# Minibinder against a putative lipoprotein from Clostridium baratii

Target sequence: MRKFLMVLSLALLFSFTGCSSDNAPIERNFITTNDLISTKDLNNLISDYLKEYVGSIAGDNAKVFESHKIIGTEVDDDTILAYITSAVDSYKAKNNKAYSSTGGEFTGIVYIQKDNEQYKVIKSDFPAESNACKALFPRKLLKELESISYDWLRKDVDNQAEEYFSKNNIIIVEN

Starting binder: MEKKVRARATLTYPDGTEKEFENLWIPIPEDIDVDPDKEFVKEVDSDDKNKKITVTPGEFEEV

The predicted pose of the binder on its target:
Amino acid sequence: MRKFLMVLSLALLFSFTGCSSDNAPIERNFITTNDLISTKDLNNLISDYLKEYVGSIAGDNAKVFESHKIIGTEVDDDTILAYITSAVDSYKAKNNKAYSSTGGEFTGIVYIQKDNEQYKVIKSDFPAESNACKALFPRKLLKELESISYDWLRKDVDNQAEEYFSKNNIIIVEN
Amino acid sequence: MEKKVRARATLTYPDGTEKEFENLWIPIPEDIDVDPDKEFVKEVDSDDKNKKITVTPGEFEEV
Repeated sequence: MRKFLMVLSLALLFSFTGCSSDNAPIERNFITTNDLISTKDLNNLISDYLKEYVGSIAGDNAKVFESHKIIGTEVDDDTILAYITSAVDSYKAKNNKAYSSTGGEFTGIVYIQKDNEQYKVIKSDFPAESNACKALFPRKLLKELESISYDWLRKDVDNQAEEYFSKNNIIIVEN
Repeated sequence: MEKKVRARATLTYPDGTEKEFENLWIPIPEDIDVDPDKEFVKEVDSDDKNKKITVTPGEFEEV
């Protein structure tokens, strides 16, 4: 019963800023992210971006692991805005030991556009301060953002690193 | 031996373009004093020797 009304409210919220009155262009004025890119492909695109984002500053000899959550998405003209929170760590291996290197927590927006028939990340905005991050998010996404466990994301990254290095007989050095 | 500090960083590519990072944990040698008023330059460990990192440490917890 109320689920139908909730769906209508969400659809109106997503479409009202671009709608002309009274015509059926709601479908044309309200393009969802899934109309453009699958959830799997979007997650892979964001994962690859985060690994390159940290990898670019960590260096070519760093192995990067990431964990992220897509809190929500919006489509603004030709751009997909992906609202994310993430944990990213890198490691450098030497003499069968892996040492923790550059990493970070990245919460904010990943901007995605289609280029030559492929979607790519064109930029990101990851403020350092919590208030600045929250200011980037639509109000409707803040409760979900606040519910995300960074400890879970960080543990997920740690598990990935442990699994990867143990398969290669490399011991992670804790410091 | 290295320690990890939170810092802002600017990665500068050979063509002069820049990428900003506002909240990284960056390994630095233990004997470098962390001073939020001092920047230091770090080379990126890659085949592209012309990339530079300008690190601006802050008042952050060590990891």

All structures and outcomes here were computed, and none was confirmed by experiment.

## The target's helix and strand edge

The first variant combined Y13Q and K19V and ranked about level with the starting design, which remained the current lead. Binder Y13 had only grazed target S56, while K19 had hydrogen-bonded to it and rested against target Y53. Neither replacement kept a steady contact, suggesting that the original contacts contributed little.

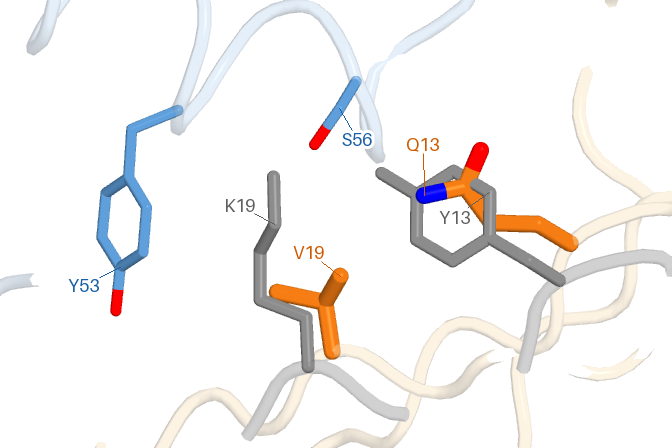
K19V and Y13Q near target Y53 and S56, with old side chains gray, new ones orange and target residues blue. Throughout, dashed lines are the polar contacts of just the one model drawn; the text goes by what most predictions agree on, which may be fewer bonds.

With M1H, W25D and P27T, the modelled interaction got weaker. Binder position 1 stayed off the interface, and D25 retained the backbone hydrogen bond to target G103. T27, however, only brushed target S100 and S101, where proline had sat against S101 and T102. That looser fit, or an aspartate near the target's acidic E105, may have been responsible.

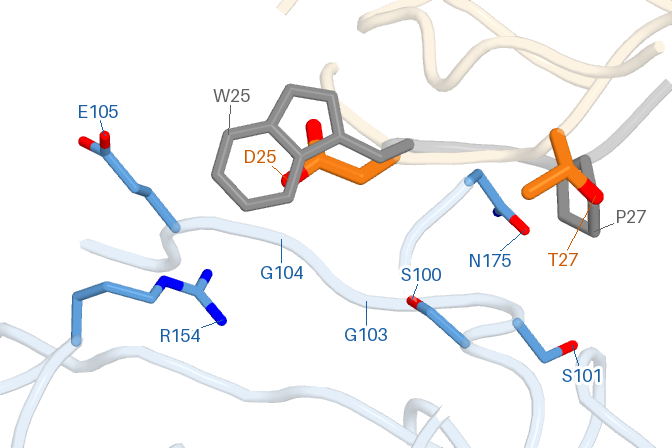
W25D and P27T beside target S100, S101, G103, G104 and E105.

K19R alone was predicted to boost binding and became the current lead. The arginine kept the lysine's contacts with target Y53 and S56 and added a salt bridge to target E52, although binder E22 lost a hydrogen bond to the backbone of target A128. Arginine's longer reach and broad charged tip probably let it engage E52 and S56 together.

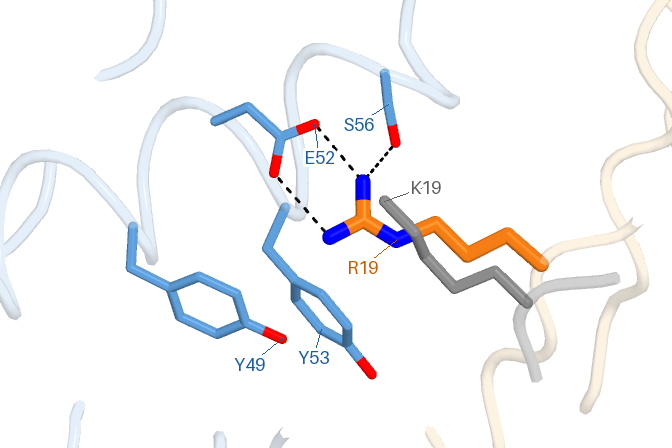
K19R next to target Y49, E52, Y53 and S56.

The variant carrying R19Y, W25L and P27Q ranked far lower. It could not be placed reliably on the target, so its contacts were unknown. Tyrosine could not have supplied the salt bridge to target E52, but the other mutations altered the binder strand lying along target S101–G104, and the cause remained open.

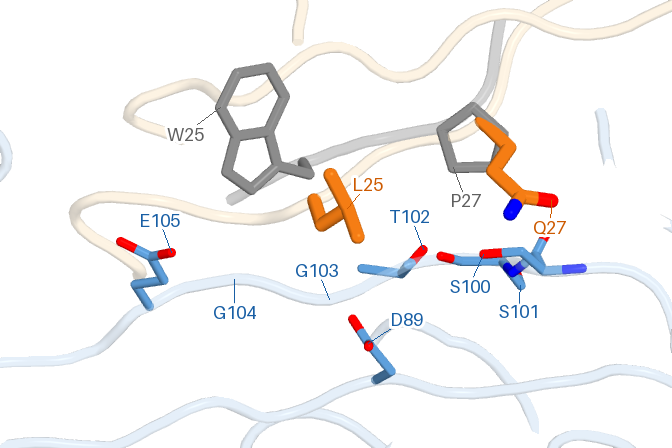
W25L and P27Q laid onto the earlier design's pose, near target D89 and S100–E105.

## The helix face and the S100 patch

L11M, Y13H and P27F together had a negative predicted effect. Binder M11 reached target I57 as well as S56, and H13 made no steady contact. F27 lay against target S100, S101 and N175 but gave up T102, while binder K4 lost its hydrogen bonds to S100 and S101. The bulky ring may have displaced that lysine.

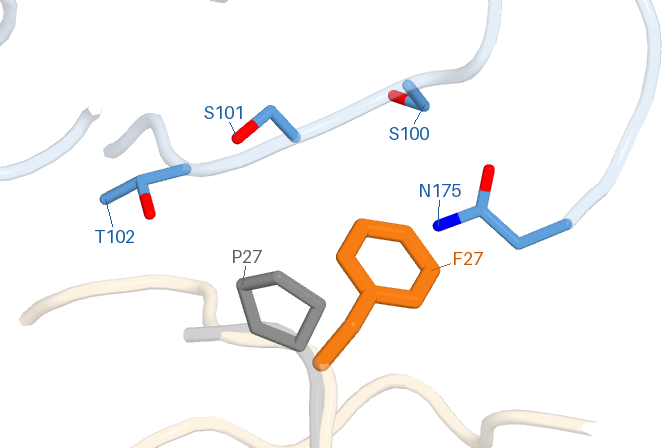
P27F beside target S100, S101, T102 and N175.

F21M, P27N and D45N were predicted to diminish binding sharply. Binder M21 still touched target Y53 and I57, and N27 traded proline's packing for a hydrogen bond to the target S100 backbone. N45 lost a salt bridge to target K92, and binder K4 and R6 lost hydrogen bonds to the target backbone. With changes so widespread, no single mutation could be blamed.

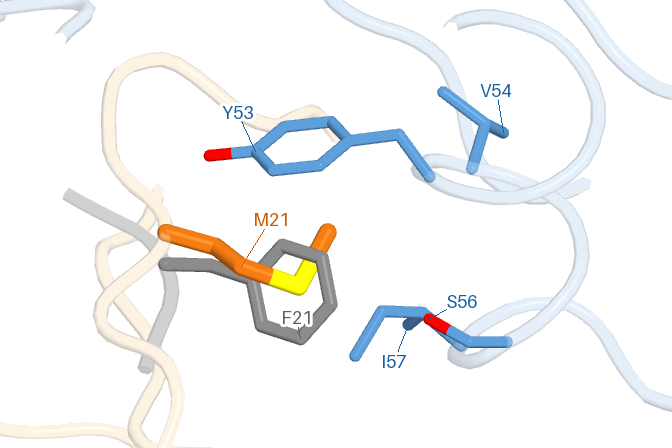
F21M against target Y53, V54, S56 and I57.

A9M, F21I and W25Q gave what was expected to be a much weaker binder, with no dependable binding arrangement. In the current lead, A9 had lain just within reach of target I57, F21 against Y53 and I57, and W25 over G103 and G104. Removing both aromatic rings may have cost too much packing.

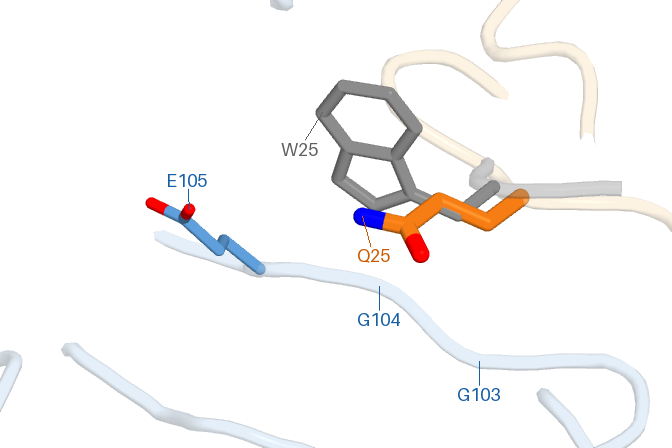
W25Q near target G103, G104 and E105.

For K4N, K51H and I53W, the predicted effect was negative. Binder H51 skimmed target S56 and W53 touched target I57, much as their predecessors had. The clearest change was at binder position 4: lysine had packed and hydrogen-bonded at target S100 and S101, whereas asparagine, perhaps too short, held neither.

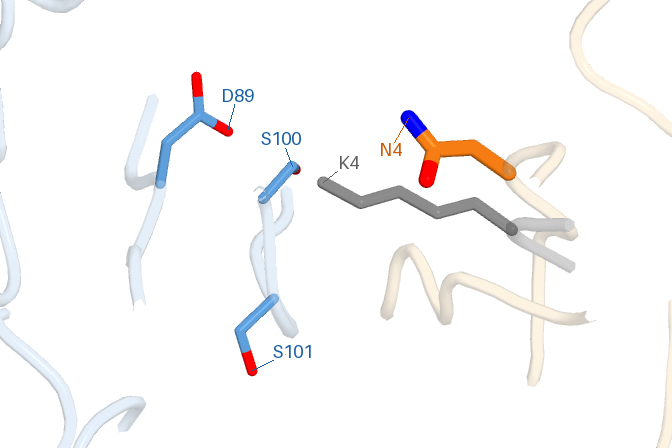
K4N near target D89, S100 and S101.

## The acidic patch and the neighboring hydrophobic surface

E22Q with W25R ranked higher and was carried forward. Binder R25 preserved the backbone hydrogen bond to target G103 and formed salt bridges with target D89 and E105, which tryptophan could not do. Q22 settled against target P127 and A128, which glutamate had hardly touched, and removed a negative charge near target D125. Both changes plausibly suited this acidic surface, but neither was tested alone.

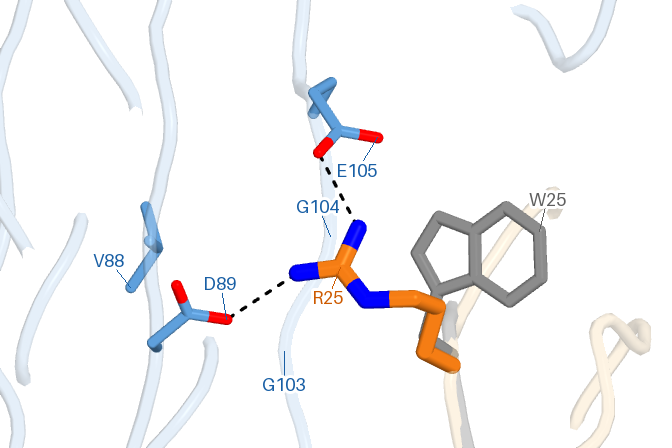
W25R among target V88, D89, G103, G104 and E105.

Adding L24M, I53L and G58L made the modelled interaction stronger, and this variant took over as the current lead. Binder M24 kept leucine's contacts with target I57, T102 and F106 and also reached Y53, as a longer, flexible side chain can. Binder L53 stayed on target I57, L58 covered target A128 where glycine had offered nothing, and Q22 gained a hydrogen bond to target D125. Fuller nonpolar packing was a likely contributor.

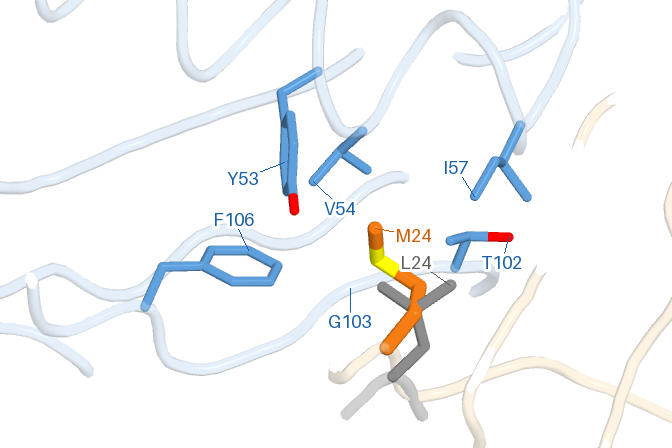
L24M surrounded by target Y53, V54, I57, T102, G103 and F106.

R19L, K51H and L58R were expected to make a weaker binder. None of the new side chains held a steady contact. The binder lost R19's bonds to target E52 and S56, K51's hydrogen bond to the S56 backbone, and L58's packing against target A128. The result agreed with the earlier benefit of R19, without isolating it.

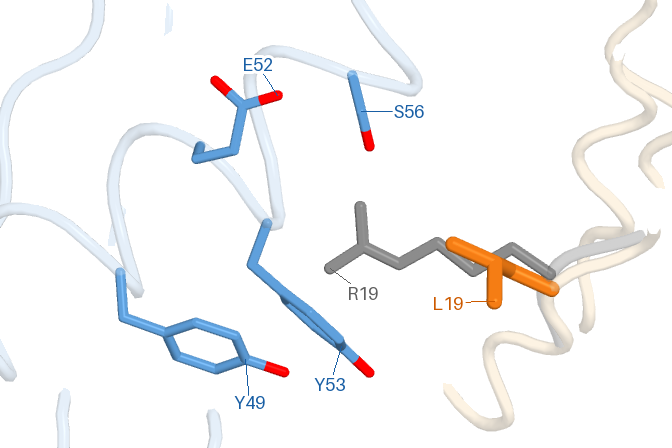
R19L next to target Y49, E52, Y53 and S56.

## The D60 loop and the adjoining helix

Y13F, D33P and S46K were predicted to boost binding, and all were kept in the current lead. Binder positions 13 and 33 had no steady target contact before or after. K46 packed against target D60 and formed a salt bridge with it, where serine had made only glancing contact. That charge pairing was the most direct explanation, though the other mutations may have helped indirectly.

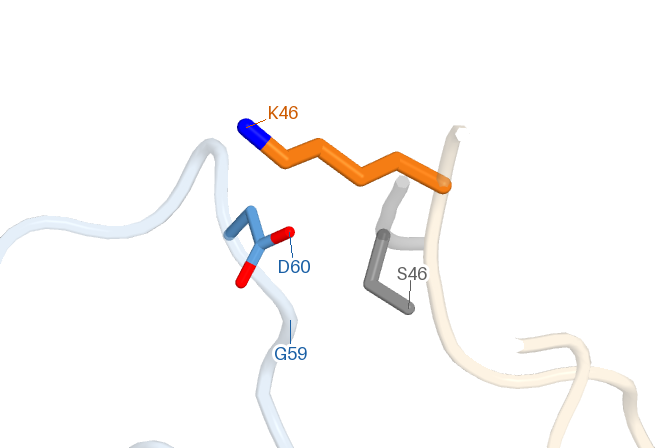
S46K beside target G59 and D60.

A variant with A9L, F21L and D37G ranked lower. Binder L9 gained packing against target I57, L21 still touched target Y53 and I57, and position 37 stayed clear of the target. Nearby, binder L11 slid from target S56 to I57 and M24 lost target T102, hinting that the resized side chains had disturbed the hydrophobic cluster.

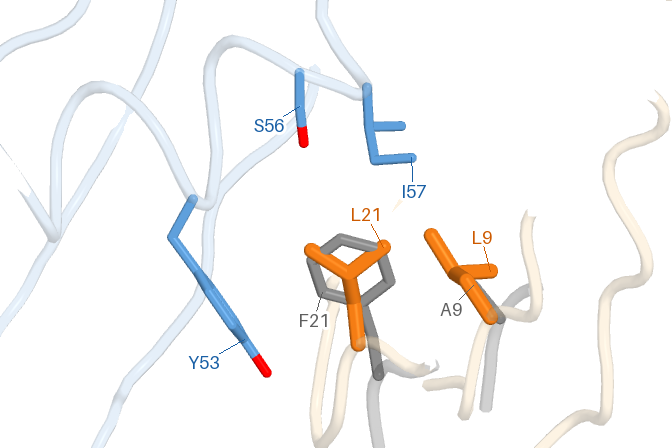
F21L and A9L against target Y53, S56 and I57.

With K42M, D45E and D47S, the modelled interaction weakened. Binder positions 42 and 47 made no steady contact in either form. D45 had hydrogen-bonded to the backbone of target D60 despite their like charges, while the longer glutamate only grazed G59 and D60. Binder R25 and L58 also lost packing against target G104 and A128, respectively.

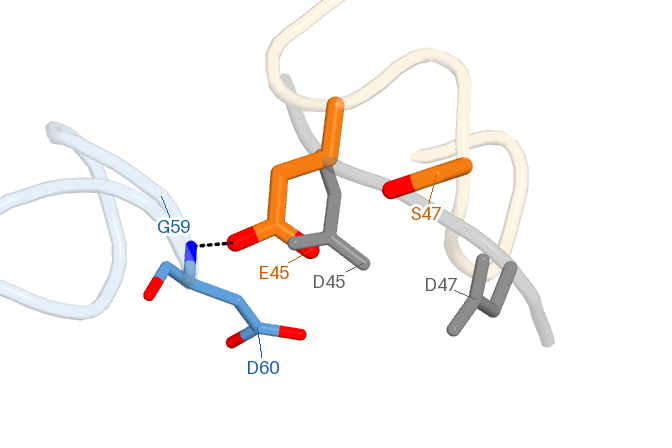
D45E and D47S near target G59 and D60.

V41E left predicted binding essentially unchanged and was not kept. Neither side chain engaged the target, and binder R25's loss of packing against target G104 appeared to matter little.

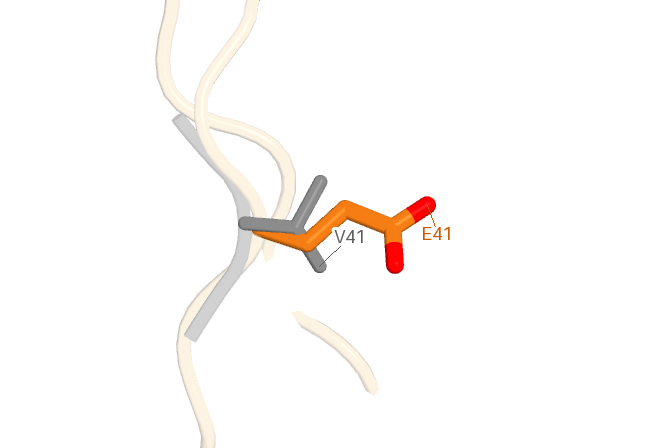
V41E, with no target residue close enough to be drawn.

L11V, F21L and D47S had a strongly negative predicted effect. Binder V11 lost leucine's packing against target S56 and only brushed I57, while L21 remained on target Y53 and I57. Binder S47 gained a hydrogen bond to target D60, but M24 lost target T102 and L58 lost target A128. Shrinking neighboring hydrophobic side chains may have left the helix face poorly covered.

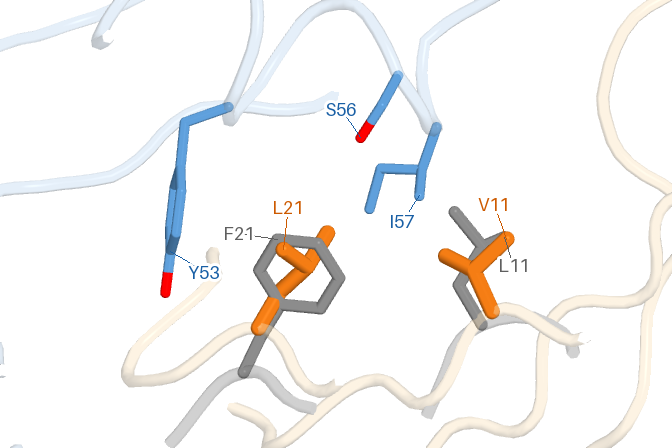
F21L and L11V against target Y53, S56 and I57.

## The complete interface

The best design carried Y13F, K19R, E22Q, L24M, W25R, D33P, S46K, I53L and G58L. It ranked far higher than the start, and its interface was predicted with confidence.

Final binder: MEKKVRARATLTFPDGTEREFQNMRIPIPEDIPVDPDKEFVKEVDKDDKNKKLTVTPLEFEEV

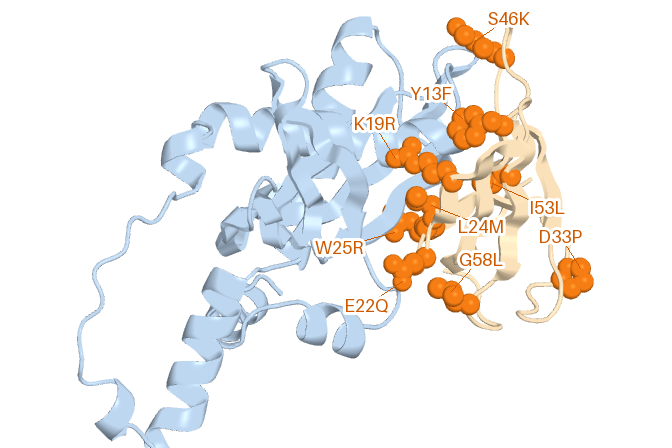
The final complex, with the target pale blue, the binder pale orange and side chains that differ from the start as orange spheres.

The predictions favored a hydrophobic center with positive charges around it. Binder F21, M24, V44 and L53 gathered on target I57, with F21 and M24 also covering target Y53 and L11 resting on S56. At the edges, binder R19 paired with target E52, R25 with D89 and E105, and K46 with D60. Only K19R was shown to help on its own.

The binder's backbone at position 25 stayed hydrogen-bonded to target G103, while compact P27 and long K4 held the target's S100–T102 stretch. Neutral Q22 and nonpolar L58 suited target D125–A128, and short D45 fitted the target backbone at D60.

The predictions argued against replacing binder F21 or P27, shortening K4 or L11, putting an acid at position 25, or removing the charge of R19. These warnings came from combined mutations, so they were less certain for any one position.